# A minibinder for an Aeromonas globin domain-containing protein

The starting design is an 82-residue minibinder that lays two helices against its target, a globin domain-containing protein from Aeromonas. Nothing here is assayed: all structures and effects on binding are model predictions.

Target: MDYYFHDIAREGNIDMTFEQIELVQKAWGRVSALNNSYVQEVYEELFRLSPELRALFPPHQELPVAKVSDTLNTVITSLSQLDALGFIIRDLGRRHQRFNVQPHQFALLKQALTQVLARRLGSGFTPALAQAWSQMYDEIAALMLDGMTQHTELTT

Starting design: SKNLTPEERKELIKKLLIESIKLLKQVIRKFEKIIDETGDEKIIQKLDDILDINIRQLFKIAQNPDNIQEIEDFIKTLKSLL

A model of the two together, with the target as the first chain:
Amino acid sequence: MDYYFHDIAREGNIDMTFEQIELVQKAWGRVSALNNSYVQEVYEELFRLSPELRALFPPHQELPVAKVSDTLNTVITSLSQLDALGFIIRDLGRRHQRFNVQPHQFALLKQALTQVLARRLGSGFTPALAQAWSQMYDEIAALMLDGMTQHTELTT
Amino acid sequence: SKNLTPEERKELIKKLLIESIKLLKQVIRKFEKIIDETGDEKIIQKLDDILDINIRQLFKIAQNPDNIQEIEDFIKTLKSLL
């Protein structure tokens, strides 16, 4: 993992220990394997926390649950590679610029994701996991916000 | 074809991963330019889907980069998108 990516310029610096990554990935495996509706519940919780965000999602269109679920799974299972692959998270942030997503809305999403995770894990949502989950989210959100302000650059 | 030492094999994989990342960045830039210039939501959705597929493939390869042919096939796919 570090061997293959050592010579690639670090595009993000994910400040997580191996233990934190393992905690998050194990918890995610249990949540996503036991239920296929985690992201649906996250949207429900998000709209409960912030009814004004509901207006951003047309009532006649299906929520992109499958696509968001696949993206979230890809990011979480690839945490150990994000130092080298952070440009992808910045690209995701840049592509979300057209939806006029505001930085404070990342805090609401963090709360919704965390509350649904905690509800599904019960006593398995330990303080160590809560801290690791929060650290993961803050690192990913920082990369996405950086991408939302970043201009496209030509590469050689 | 040549037999590779374990060290030579690891260096080839590393080189192929670097090339894959470079090519995916180029595909992303090309597709984002088309997306920014079109108003056609069907085209935008199709290009976003293609990006998502290839992004997932890079992450899959990066998690366990032990299949040289898989990485070479991915590079060929990325080149075909440019």

Binder helix 1 runs from the target's Tyr3 and Tyr4 past Phe87 to Arg94. Helix 2 covers the target's Leu85 and Ile88 and forms salt bridges nearby. Each variant mutates the best binder so far, called the template, and is compared with it.

## p.Lys10Ser

Binder Lys10 rests against target Tyr3. The p.Lys10Ser variant keeps its predicted affinity. Serine makes no lasting contact, so this packing appears dispensable. The template stays.

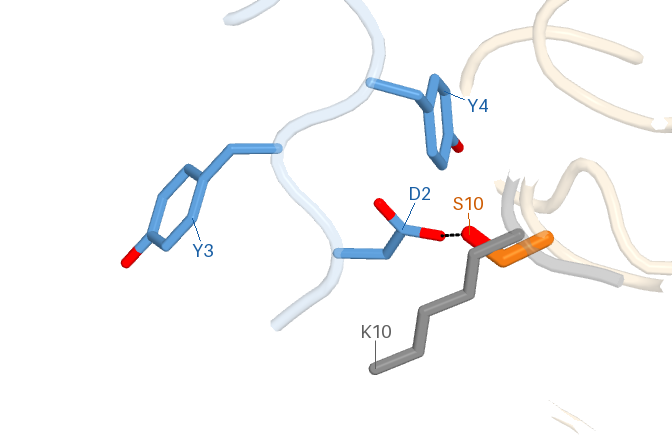
p.Lys10Ser near target Tyr3 and Tyr4, with the old side chain gray, the new one orange and target residues blue. Each close-up shows one of several predicted models, with close polar atoms joined by dashes; the discussion ignores those that don't recur across predictions.

## p.Leu58Phe

Binder Leu58 grazes target Leu85, Phe87 and Ile88. Variant and template are predicted to bind alike. The ring meets target Phe5 and Leu85 while binder Phe59 leaves target Leu82, possibly an even trade. Leucine is retained.

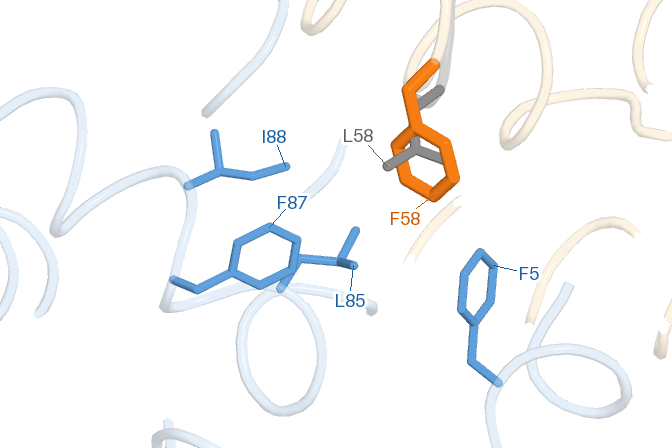
p.Leu58Phe with target Phe5, Leu85, Phe87 and Ile88.

## p.Lys22Met and p.Lys25Gly

Binder Lys22 has no stable target partner, while Lys25 forms a salt bridge with target Glu11 and lies against target Phe87. According to the model, the pair likely diminishes binding, and it is dropped. No reliable pose emerges. The lost bridge or glycine's weak helix preference could be responsible, though the mutations are not separated here.

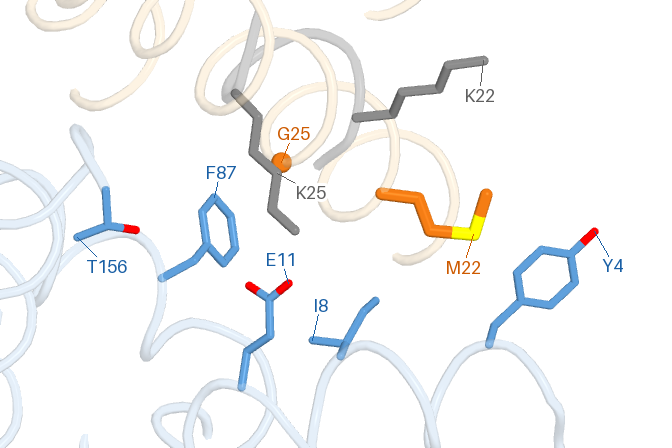
p.Lys22Met and p.Lys25Gly with target Glu11 and Phe87.

## p.Glu11Phe and p.Ile21Phe

Binder Glu11 hydrogen-bonds to target Tyr3, and binder Ile21 sits among target Phe5, Leu85 and Phe87. The variant is expected to associate as readily as the template, which stays. Binder Phe11 finds no steady partner, and Phe21 contacts target Phe5, Ile8 and Ala84. Gains, including a bridge from binder Glu41 to target Arg98, may offset the losses.

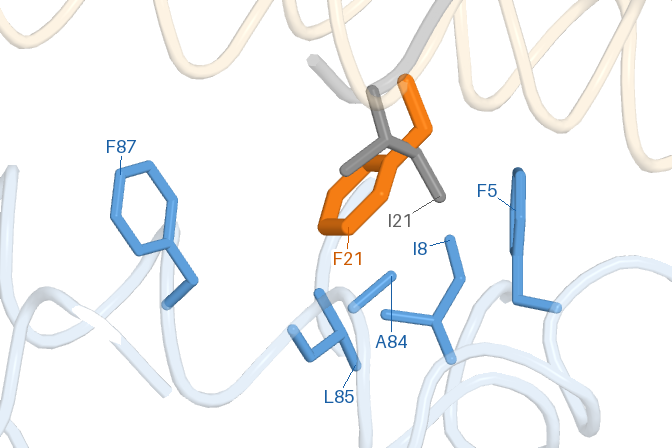
p.Ile21Phe with target Phe5, Ile8, Ala84 and Phe87.

## p.Glu32Asn

Binder Glu32 bridges to target Arg94 but lies near the like charge of target Asp91. Relative to the template, p.Glu32Asn seems to favor complex formation in the model. Asparagine hydrogen-bonds to Asp91 and still leans on Arg94, suggesting that a shorter polar side chain fits better here. This variant becomes the template.

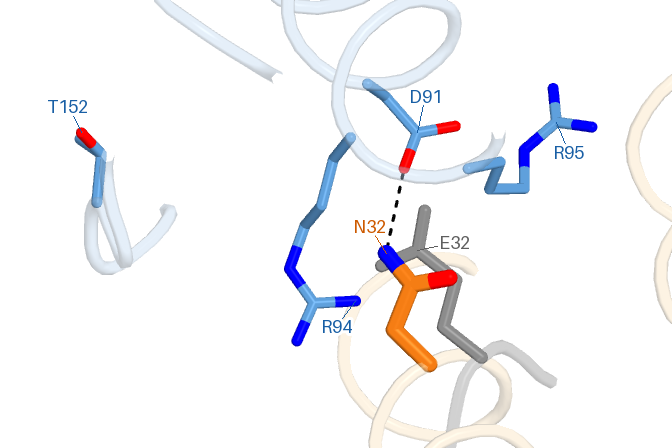
p.Glu32Asn with target Asp91 and Arg94.

## p.Asp36Ser and p.Phe59Tyr

Binder Asp36 pairs with target Arg94, and binder Phe59 nestles among target Thr74, Ser78, Leu82, Leu85 and Ile88. The variant loses predicted affinity and is set aside. Serine gives up the bridge, while tyrosine hydrogen-bonds to target Thr77 and leaves the leucines and isoleucine. Its hydroxyl may draw the ring off that nonpolar patch, but either mutation could contribute.

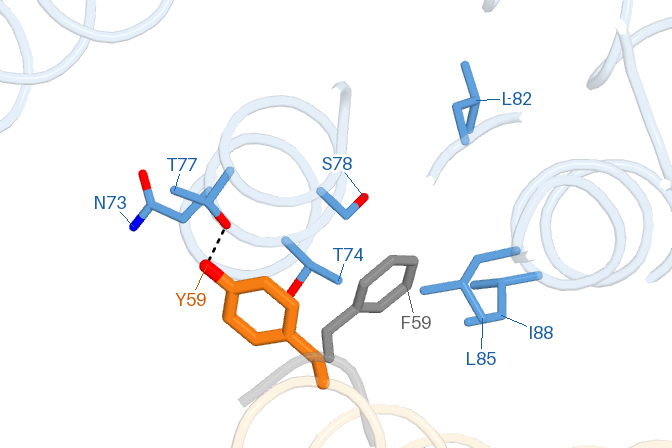
p.Phe59Tyr with target Thr77, Leu82, Leu85 and Ile88.

## p.Leu51Asp and p.Arg56Tyr

Binder Leu51 touches target Arg95, and binder Arg56 bridges to target Asp70. Against the template, modelled binding is about the same, and neither mutation is kept. The aspartate approaches the like charge of target Asp91, and the tyrosine only brushes target Thr74. These contacts do not explain the tolerance.

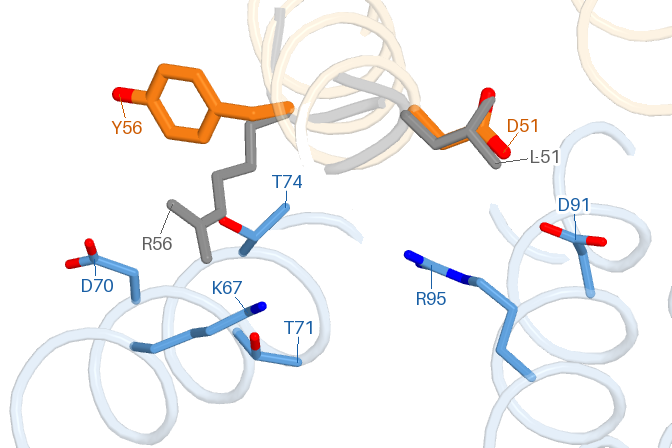
p.Leu51Asp and p.Arg56Tyr with target Asp70, Thr74, Asp91 and Arg95.

## p.Ile13Glu and p.Pro65Asp

Binder Ile13 and Pro65 both lie against target Tyr4. The model suggests the pair likely has no effect on binding. The glutamate has no steady contact and the aspartate meets target Met1, so this edge seems adaptable. The template stands.

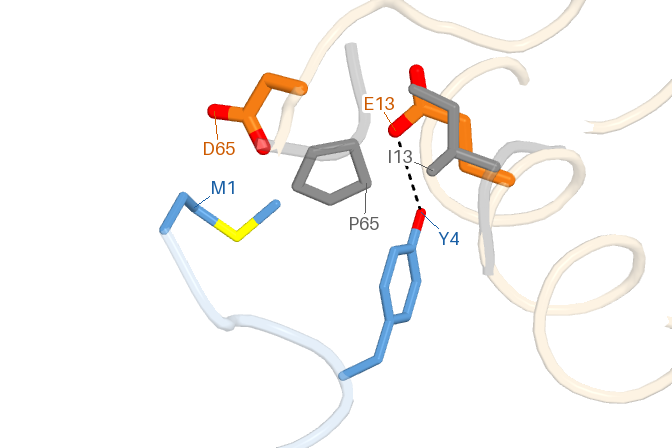
p.Ile13Glu and p.Pro65Asp with target Met1 and Tyr4.

## p.Asn32Thr and p.Asp36Trp

Binder Asn32 hydrogen-bonds to target Asp91, and both it and binder Asp36 contact target Arg94. The variant is computed to associate as readily as the template, which is retained. Threonine preserves the hydrogen bond and touches target Leu154, while tryptophan skims target Gln97. The Asp36 salt bridge therefore looks nonessential.

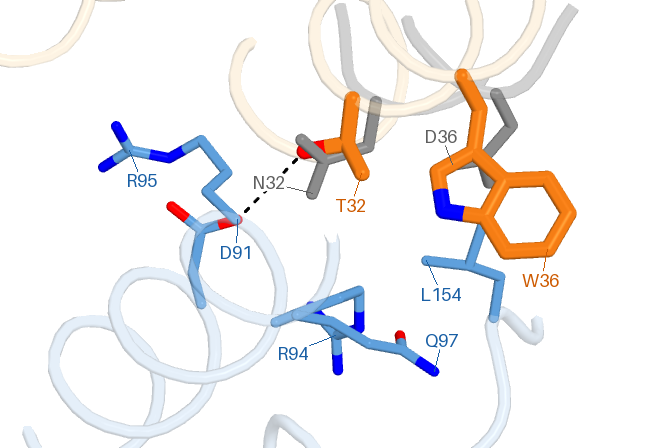
p.Asn32Thr and p.Asp36Trp with target Asp91, Arg94, Gln97 and Leu154.

## p.Ile21Trp and p.Lys25Asp

Binder Ile21 contacts target Phe5, Ile8, Leu85 and Phe87, while binder Lys25 engages target Glu11, Phe87 and the Thr155 backbone. Relative to the template, the pair seems to strongly disfavor modelled complex formation, and it is discarded. Tryptophan loses Phe87, and aspartate keeps only that contact. An acid replacing the partner of target Glu11 is a plausible cause, though tryptophan's bulk may contribute.

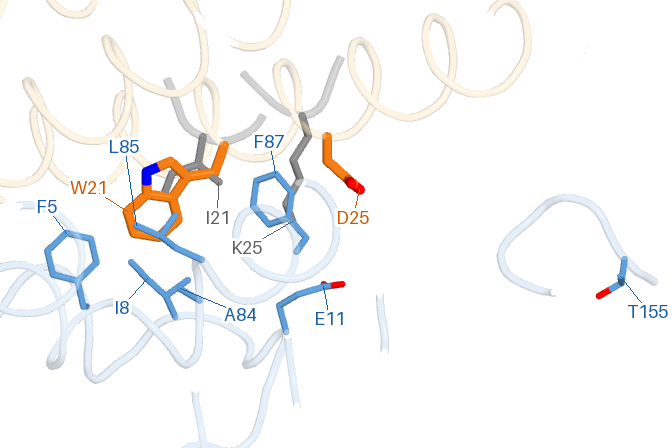
p.Ile21Trp and p.Lys25Asp with target Phe5, Glu11 and Phe87.

## p.Phe59Leu

Binder Phe59 covers target Thr74, Ser78, Leu82, Leu85 and Ile88. The p.Phe59Leu variant keeps its predicted affinity. Leucine reaches only Thr74 and Ile88, so a smaller nonpolar group apparently suffices. The template keeps phenylalanine.

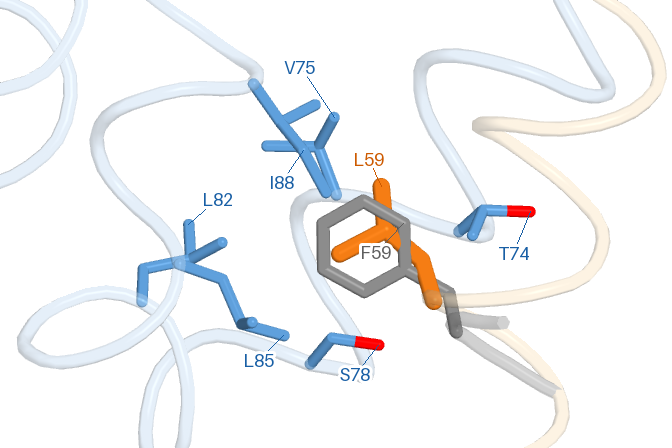
p.Phe59Leu with target Thr74, Leu85 and Ile88.

## p.Lys25Ile

Binder Lys25 bridges to target Glu11, lies along target Phe87 and hydrogen-bonds to the backbone of target Thr155. Compared with the template, the variant is predicted to bind far more weakly. It cannot be placed reliably on the target. This single mutation points to the lysine itself, probably because a nonpolar side chain cannot replace its charged tip. Lysine stays.

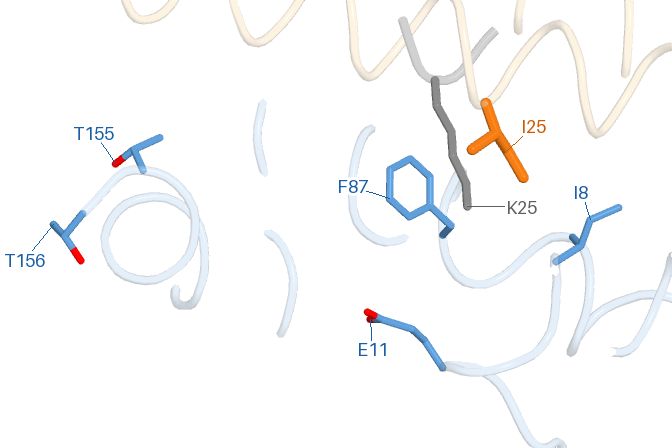
p.Lys25Ile with target Glu11, Phe87 and Thr155.

## p.Pro65Phe

Pro65, in a binder loop, rests on target Tyr4. Going by the model, p.Pro65Phe likely leaves binding unchanged. The ring touches target Met1 and Tyr4 while binder Glu11 loses its bond to target Tyr3, so extra packing here seems to bring no net benefit. It is not adopted.

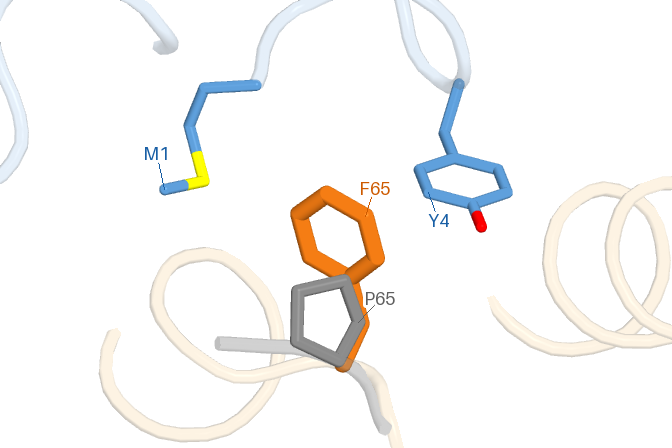
p.Pro65Phe with target Met1 and Tyr4.

## p.Glu11Tyr

Binder Glu11 hydrogen-bonds to target Tyr3. The variant is expected to associate as readily as the template, which stays. The new tyrosine makes no persistent contact, suggesting that the bond contributes little.

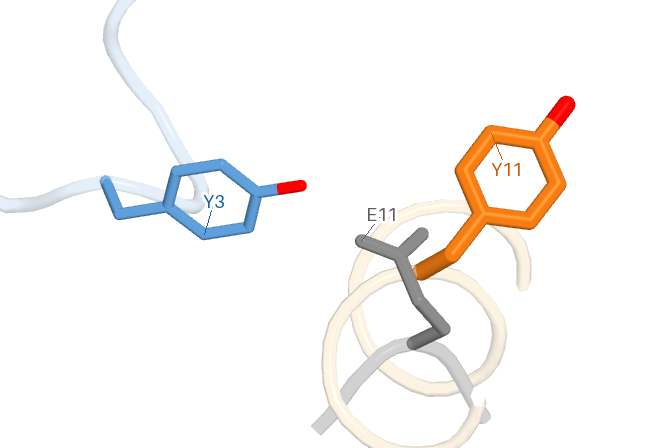
p.Glu11Tyr with target Tyr3.

## p.Glu11Leu and p.Asn32Asp

Binder Glu11 and Asn32 hydrogen-bond to target Tyr3 and Asp91, respectively. In the model, the pair seems to leave complex formation unaffected, and the template holds. Leucine grazes Tyr3, while aspartate bridges to target Arg94 close to Asp91, as the original glutamate does. Charge repulsion alone thus seems not to explain glutamate's poorer showing, and length may matter more.

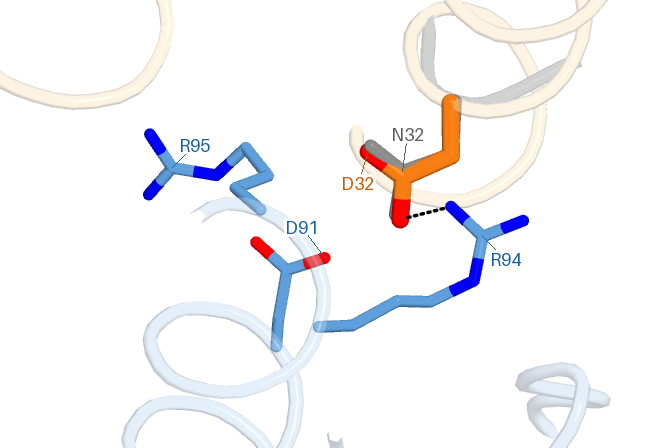
p.Asn32Asp with target Asp91 and Arg94.

## p.Ile28Val

Binder Ile28 presses against target Phe87, Asp91 and Leu154. The p.Ile28Val variant loses predicted affinity. Valine no longer reaches Phe87, and binder Leu51 parts from target Arg95. Isoleucine's extra carbon probably completes the packing, and it is retained.

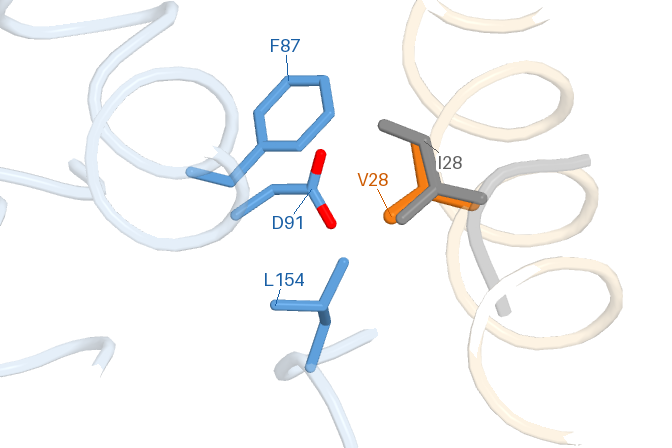
p.Ile28Val with target Phe87, Asp91 and Leu154.

## p.Ile44Val

Binder Ile44 only just reaches target Arg98. Variant and template are computed to bind about equally. Valine's contact is similarly faint, so the trim presumably removes little interface. The template is unchanged.

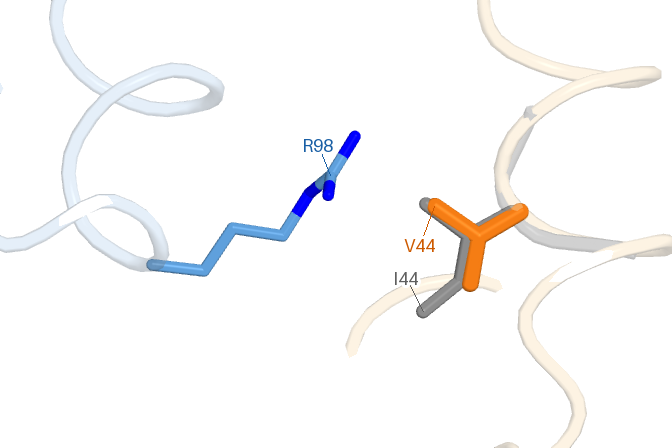
p.Ile44Val with target Arg98.

## p.Ile55Phe and p.Arg56Lys

Binder Ile55 sits on target Ile88, and binder Arg56 pairs with target Asp70. From what the model says, the pair likely enhances binding greatly. Phenylalanine spans target Ile88 and Asp91, lysine keeps the salt bridge, and binder Leu24 now meets Ile88 too. Fuller packing around Ile88 is a plausible reason, although neither mutation is tested alone. Both are carried forward.

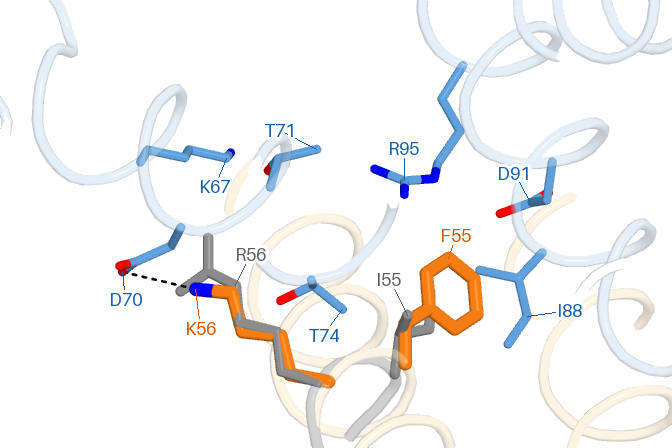
p.Ile55Phe and p.Arg56Lys with target Asp70, Ile88 and Asp91.

## The resulting design and the target's preferences

The best design carries p.Glu32Asn, p.Ile55Phe and p.Arg56Lys. Its predicted binding is far better than the starting design's, and its interface is modelled with confidence.

Final design: SKNLTPEERKELIKKLLIESIKLLKQVIRKFNKIIDETGDEKIIQKLDDILDINFKQLFKIAQNPDNIQEIEDFIKTLKSLL

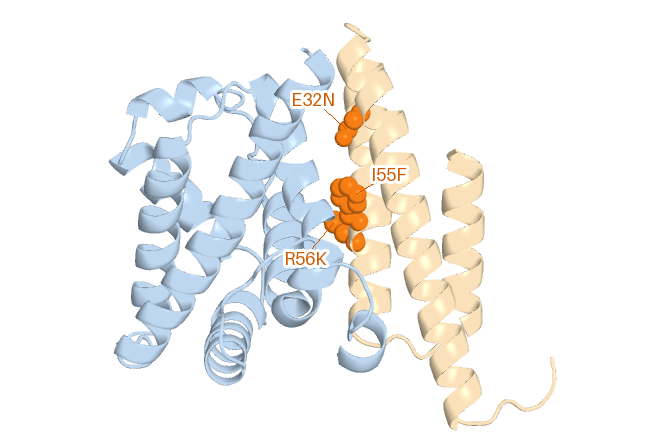
The final complex, with the target pale blue, the binder pale orange and side chains that differ from the start as orange spheres.

The predictions favor a nonpolar center over target Leu85, Phe87 and Ile88, bordered by polar partners. On binder helix 1, they favor lysine at 25 facing target Glu11, isoleucine at 28 reaching target Phe87, and a short polar residue at 32 beside target Asp91 and Arg94. On helix 2, they favor phenylalanine at 55 together with lysine at 56, and phenylalanine or leucine at 59. Binder positions 10, 11, 13, 44, 58 and 65 accept the substitutions tried without predicted gain.

The predictions argue against replacing binder Lys25, shortening Ile28 or restoring glutamate at 32. Tyrosine at 59 and tryptophan at 21 also warrant caution, though each appears only alongside another mutation.